Side-chain swaps in a nanobody against a bacterial ABM domain protein

The target was a bacterial protein containing an ABM domain. Its site combined a strand surface, including E53 and Y91, with helices bearing F66 and D75 to E83, and a loop running from I85 to T89.

Target sequence: MGKVILTVQYDVKNEKRTDYLATVDKLKTHYATNQYVSYSVYEQRGKQNSFAEIILAHSEVAYKKFEESEDETADQLTAQLAEYIEGKTRYTTYIETK

Starting nanobody: QVQLVESGGGLVQAGGSLRLSCAASGRRFRLPVDGWFRQAPGKEREFVAAIISYGGTTYYADSVKGRFTISRDNAKNTVYLQMNSLKPEDTAVYYCAAAGSLSGRERAEYYNYWGQGTQVTVSS

Computed backbone of the complex, before any changes:
């Protein structure tokens, strides 16, 4: 069973950049001890304030456990991020090729 | 993958009440904004109400303020729309939807997932 990546992509309001990055740091700290997934965030080269969050699970089983887990801290931080995001959030899931 | 299913629509007389439900299944992570929209024949989808999954902040279209209440049961992963003092102009197909951004909560194009819709008909 191959690895799974969930990408979450969006633009962040210019005036909320500092708040956004602080909230992302809290998400990174929160996920540092997660047993199912790793979490990282990248800024698009050449387009300031355009970000991609990368959630990587090392197997489909791990990804399903991540999906099914209740995570109040992640939910709180995600609600904060929603206030900083400009426009639509895009979700794409990738499955490792065989 | 999020799936949204509305229920509770039907025929009701003016002045009556209905409660719509939107049951969600699948991943709720990163989709903290829930919304209700409605669409009458020949019209574009119209914003009705929205709620943030954490903190419970609510937003309403002016046309429904004081009559409609949006709420959420996080344990059941279900969003509700209590509709009171219904009027014939409330007649529409009602859709629930979910989004990751608050900035476009009133804009249908910012919502990532949609239910199939439930018909509400208010007769005089």
């Amino acid at each position: 069973m191959g690895k799974v990546i969930l990408t979450v992509q969006y633009d962040v309001k210019n005036e909320k950049r500092t708040d956004y990055l602080a909230t992302v740091d809290k998400l990174k700290t929160h996920y540092a001890t997660n047993q199912y997934v790793s979490y990282s965030v990248y800024e698009q080269r050449g387009k300031q304030n355009s970000f991609a969050e990368i959630i990587l699970a090392h197997s489909e089983v791990a990804y399903k456990k991540f999906e099914e887990s209740e995570d109040e801290t992640a939910d709180q931080l995600t609600a904060q991020l929603a206030e900083y995001i400009e426009g639509k959030t895009r979700y794409t899931t990738y499955i490792e090729t065989k | 993958q999020v799936q949204l299913v509305e229920s509770g629509g039907g025929l009701v007389q003016a002045g009556g009440s209905l409660r719509l439900s939107c049951a969600a299944s699948g991943r709720r992570f990163r989709l903290p904004v829930d919304g209700w929209f409605r669409q009458a024949p020949g019209k574009e989808r119209e914003f009705v109400a929205a709620i943030i999954s954490y903190g419970g902040t609510t937003y309403y279209a002016d046309s429904v303020k004081g009559r409609f209440t949006i709420s959420r049961d996080n344990a059941k992963n279900t969003v509700y729309l209590q509709m009171n003092s219904l009027k014939p102009e409330d007649t529409a197909v009602y859709y629930c939807a979910a989004a990751g951004s608050l900035s476009g909560r009133e804009r249908a194009e910012y919502y990532n997932y949609w239910g199939q819709g439930t018909q509400v008909t208010v007769s005089s």

All structures and outcomes here were computed from models of the interface, not measured. Residues are numbered sequentially along each chain, without an antibody scheme. Every swap was in the nanobody, and each mutant was built on and compared with the working design, the best so far.

Mutant 1. The binder bearing S53T underperformed the starting design in the prediction. Neither side chain held a steady target contact from this CDR2 position, yet binder R27 lost target F66 and E67, and binder R30 lost its packing on T78. The extra methyl may have acted indirectly.

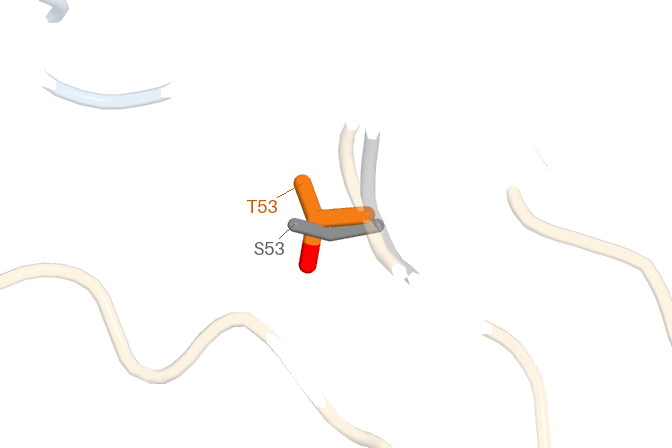
Binder swap S53T, with the old side chain gray and the new one orange; target residues, blue in these close-ups, are too distant to appear here. Dashes in these pictures mark polar contacts in a single prediction; the discussion ignores those that don't recur across predictions.

Mutant 2. Where F29K and D34T were made, predicted affinity climbed. In CDR1, F29 had packed against target Y31, I55 and F66, whereas lysine only grazed L6, and binder R27 also lost F66. Position 34 made no steady contact either way. The contacts did not explain the gain, but both swaps entered the working design.

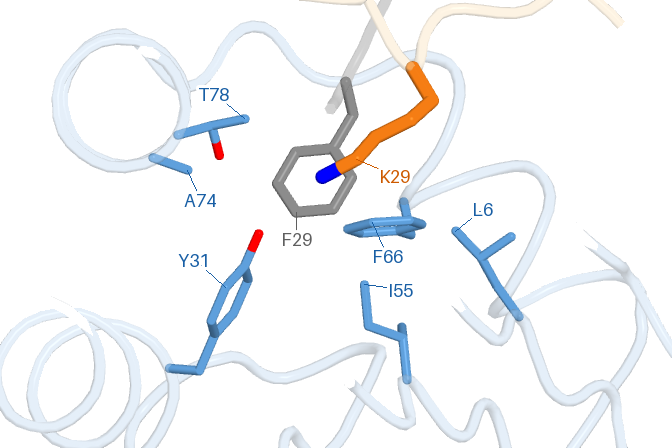
F29K, with target L6, Y31, I55 and F66.

Mutant 3. For this binder, R27K with Y54H severely hindered predicted binding. R27 in CDR1 had rested against target E67, and Y54 in CDR2 against E72, D75, Q76 and A79. Both replacements had less reach, but no reliable placement emerged to show which mattered.

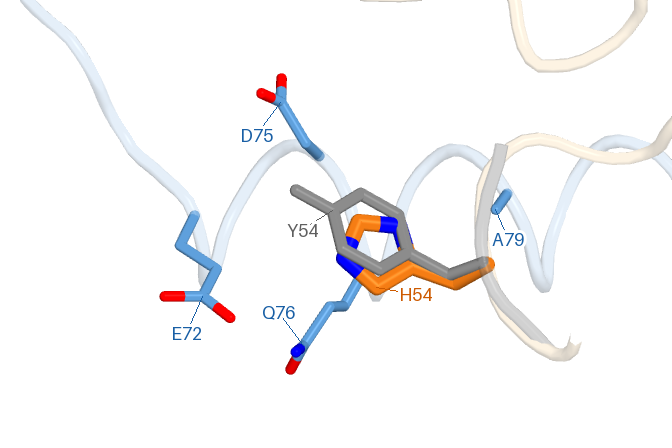
Y54H laid onto the earlier pose, with target E72, D75, Q76 and A79.

Mutant 4. Swapping in S101P and Y113M, both in CDR3, left a far weaker predicted binder, without a trustworthy pose. S101 had hydrogen-bonded to the backbone of target I85 and G87, something proline has no donor for. Y113 had only brushed target Y91, making proline the likelier culprit.

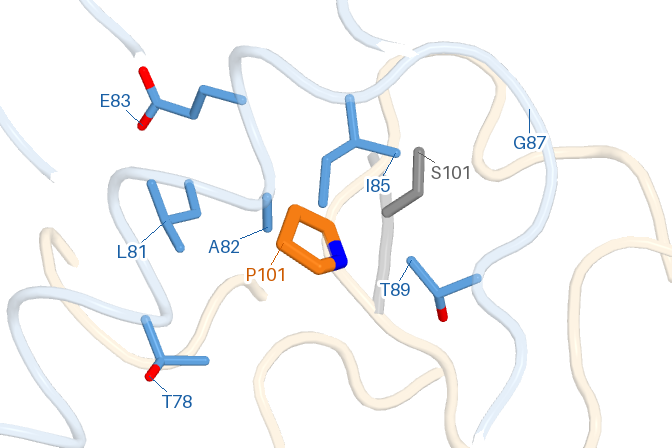
S101P laid onto the earlier pose, with target A82, I85, G87 and T89.

Mutant 5. Incorporating N112S boosted predicted affinity. Like asparagine, this CDR3 serine hydrogen-bonded to the backbone of target T89 and packed on Y91. Binder R27 gained packing on L6 and Y91, and binder L102 on A82, although hydrogen bonds to target G87 and K88 disappeared. The smaller side chain perhaps let the loops settle better, and it was carried forward.

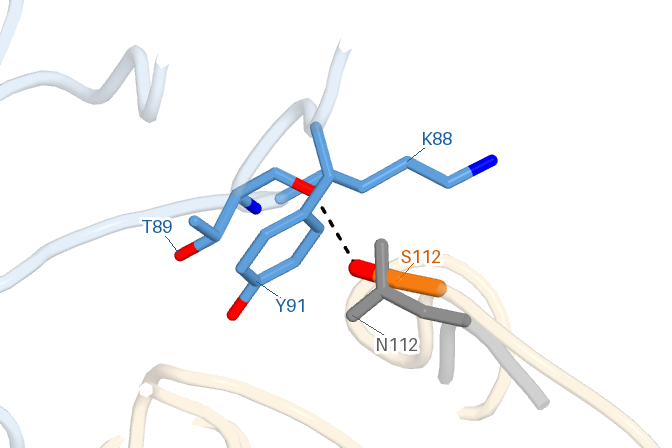
N112S, with target K88, T89 and Y91.

Mutant 6. Y54F with Y110D rendered the binder far less potent in the model, and its placement became uncertain. Y54 had lain against target E72, D75 and Q76, a polar patch that may suit a hydroxyl-bearing ring. Y110 in CDR3 had covered target G87. This pair could not separate the effects.

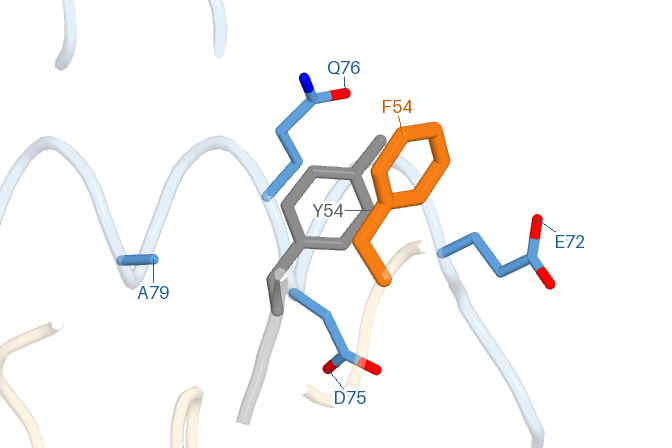
Y54F, with target E72, D75, Q76 and A79.

Mutant 7. The binder bearing Y111S and Y113R fell far short of the working design in predicted binding. Y111 had skimmed target K88, and Y113 by now packed on Y91. No dependable pose remained, possibly because these rings also supported the shape of CDR3.

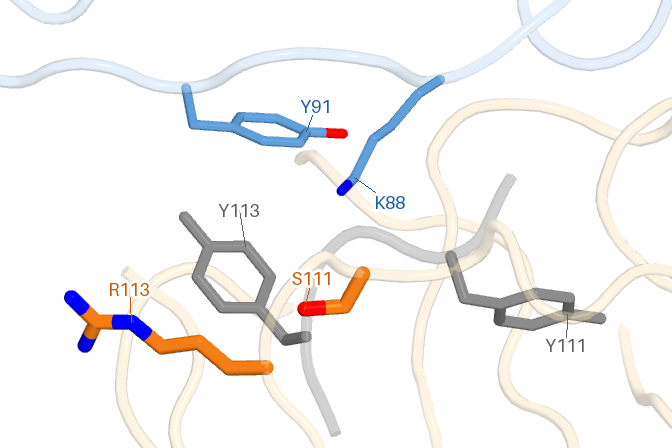
Y113R and Y111S laid onto the earlier pose, with target K88 and Y91.

Mutant 8. Where Y54Q and Y113L were made, computed affinity dropped steeply. Glutamine kept target D75 and Q76 but lost E72, while leucine let go of Y91. The pose shifted, and the packing gained with N112S vanished. One or both rings seemingly helped hold the binder in position.

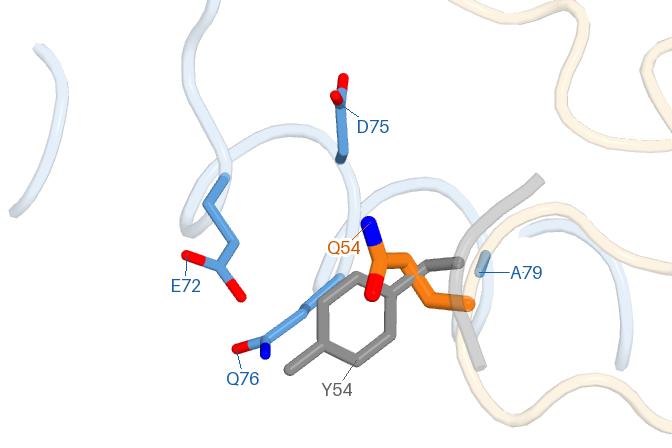
Y54Q, with target E72, D75, Q76 and A79.

Mutant 9. P32A with Y110W greatly hindered modelled binding, leaving no credible pose. P32 in CDR1 had packed on target T78, and Y110 on G87. Alanine may have loosened its loop, or tryptophan may have crowded the target backbone.

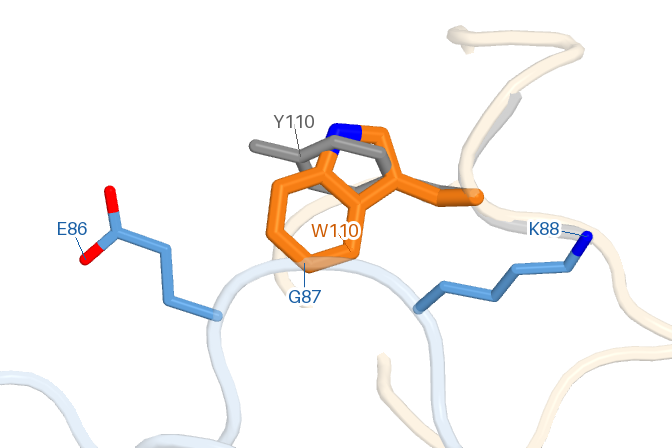
Y110W laid onto the earlier pose, with target E86, G87 and K88.

Mutant 10. With I52P and E109F swapped in, the binder ended up much weaker by prediction, its position unresolved. I52 in CDR2 had only lightly touched target A79, as had E109 in CDR3 with K88. Such slight contacts hardly explained the loss, though proline might have distorted CDR2.

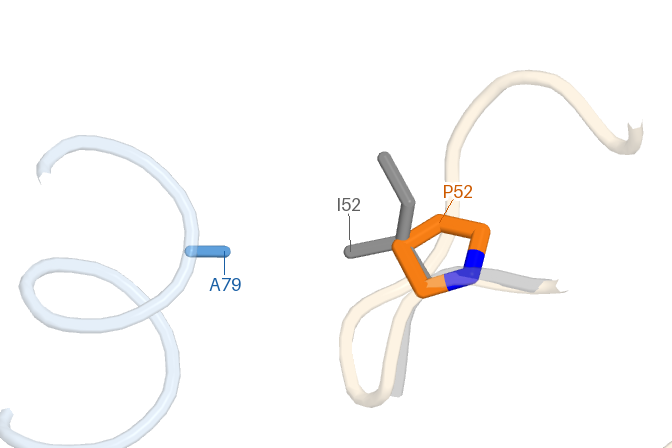
I52P laid onto the earlier pose, with target A79.

Mutant 11. Incorporating K29H and L31D reduced expected affinity. In the working design, K29 now packed on target F66 and E67 and hydrogen-bonded to the S69 backbone, whereas the shorter histidine scarcely reached E67. D31 kept leucine's packing on target Y91 and added a hydrogen bond to it. That apparently did not compensate, and binder S103 also lost its bond to target I85.

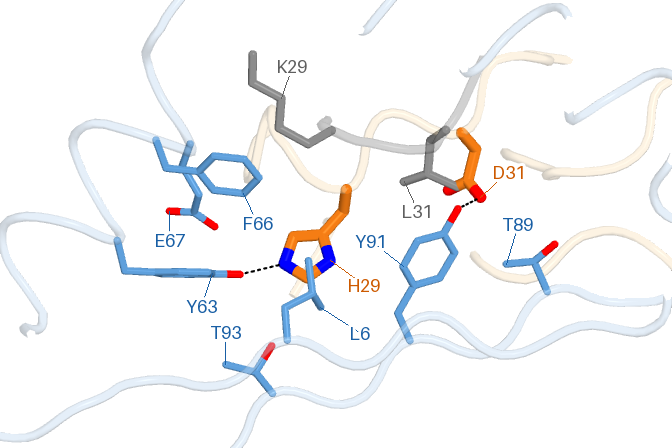
K29H and L31D, with target F66, E67 and Y91.

Mutant 12. Y110F with Y111P made the binder much less potent in the prediction, with no convincing pose. The tyrosines had covered target G87 and grazed K88, respectively. Phenylalanine preserved a ring, so proline's backbone constraint was a plausible cause, though an untested one.

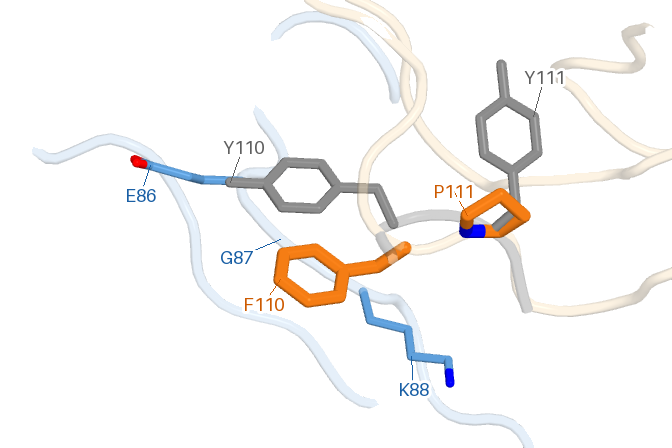
Y110F and Y111P laid onto the earlier pose, with target E86, G87 and K88.

Mutant 13. The binder bearing R30G and Y110D underperformed the working design in the model. R30 in CDR1 had formed a salt bridge with target E53, hydrogen-bonded to T78 and packed on V8 and T78. Glycine kept only the backbone hydrogen bond to Y91, which probably explained the decline. D110 still packed on target G87, suggesting that Y110D alone had not cost mutant 6 its pose.

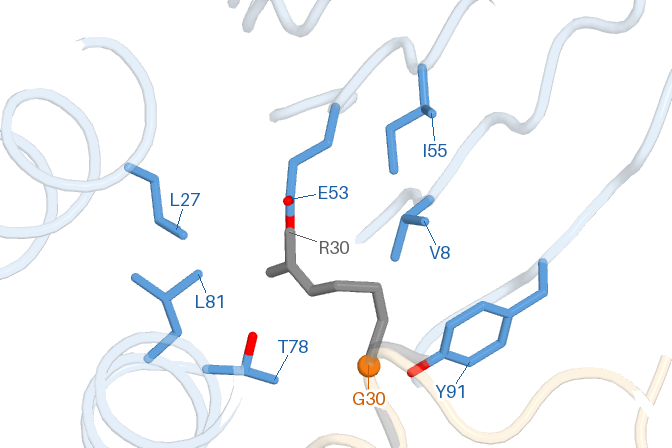
R30G, with target V8, E53, T78 and Y91.

Mutant 14. Where Y54F and S112A were made, predicted affinity plunged. Alanine lacked the hydroxyl of S112, which had bonded to target T89, and phenylalanine lacked that of Y54, beside target E72, D75 and Q76. Both mutants carrying Y54F thus lacked a reliable pose, implicating that swap without isolating it.

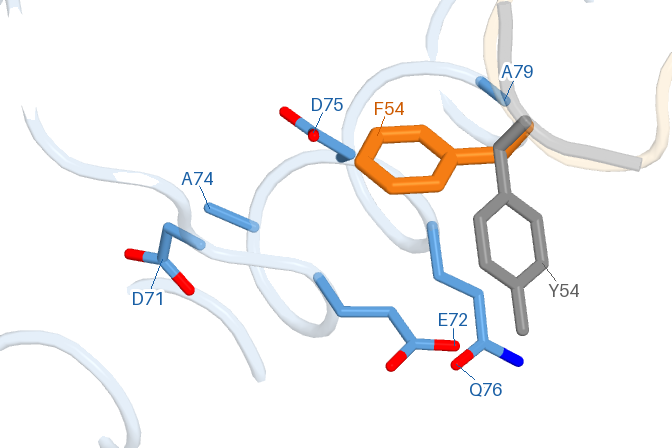
Y54F laid onto the earlier pose, with target E72, D75, Q76 and A79.

Mutant 15. For this binder, L31V with E109D helped predicted binding. Valine still packed on target Y91, aspartate still just brushed K88, and binder R30 gained packing on target I55. Shortening these side chains may have improved the fit, though neither could take sole credit. Both joined the working design.

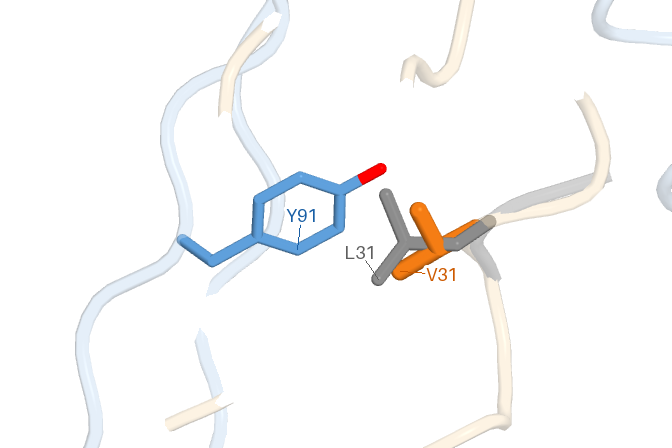
L31V, with target Y91.

Mutant 16. Swapping in R27Y and S101L gave a far weaker binder in the model, with no settled placement. R27 had spanned target L6, E67 and Y91, and S101 had hydrogen-bonded to the I85 backbone. Tyrosine gave up the charge beside a glutamate, and leucine put bulk where a hydroxyl had been. Either could have been responsible.

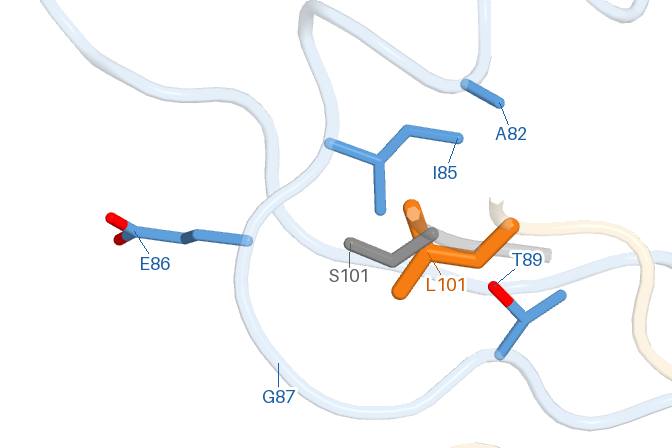
S101L, with target A82, I85, G87 and T89.

Mutant 17. Incorporating R107D and D109E sharply reduced predicted affinity. Position 107 in CDR3 never held a steady contact, and 109 still only grazed target K88. However, binder S103 lost its hydrogen bond to target K13, and binder Y110 its packing on E86. Since earlier working designs had carried E109, the charge reversal at 107 was the stronger suspect.

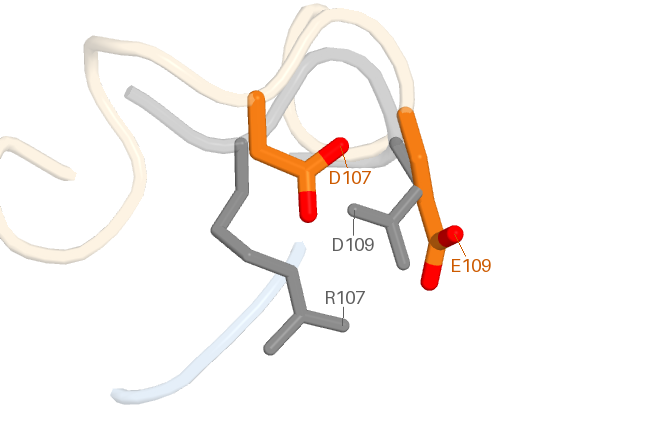
D109E and R107D, with no target residue close enough to be drawn.

The best design overall was mutant 15, carrying F29K, L31V, D34T, E109D and N112S. It was predicted to bind far better than the start, with a confidently modelled interface.

Final nanobody: QVQLVESGGGLVQAGGSLRLSCAASGRRKRVPVTGWFRQAPGKEREFVAAIISYGGTTYYADSVKGRFTISRDNAKNTVYLQMNSLKPEDTAVYYCAAAGSLSGRERADYYSYWGQGTQVTVSS

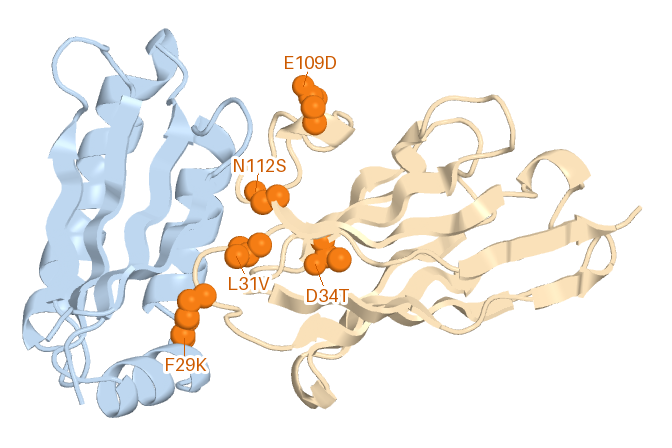
The final complex, with the target pale blue, the binder pale orange and the changed side chains as orange spheres.

In CDR1, the predictions favored long, positive side chains: R30 reaching target E53 and T78, with R27 and K29 beside target E67. Target Y91 was a hub, met by binder R27, the R30 backbone, a compact V31, S112 and Y113. Along the target helix, the favored design placed P32 on T78, I52 on A79, L102 on A82 and E83, and tyrosine at 54 against E72, D75 and Q76. Small hydroxyl side chains at binder positions 101, 103 and 112 suited the target backbone at I85 and T89.

The predictions disfavored mutants that replaced Y54, Y113 or S101, stripped R30, introduced proline into CDR2 or CDR3, or reversed the charge at 107, although all of these came from paired swaps. Even a position without a steady contact mattered, with serine preferred over threonine at 53.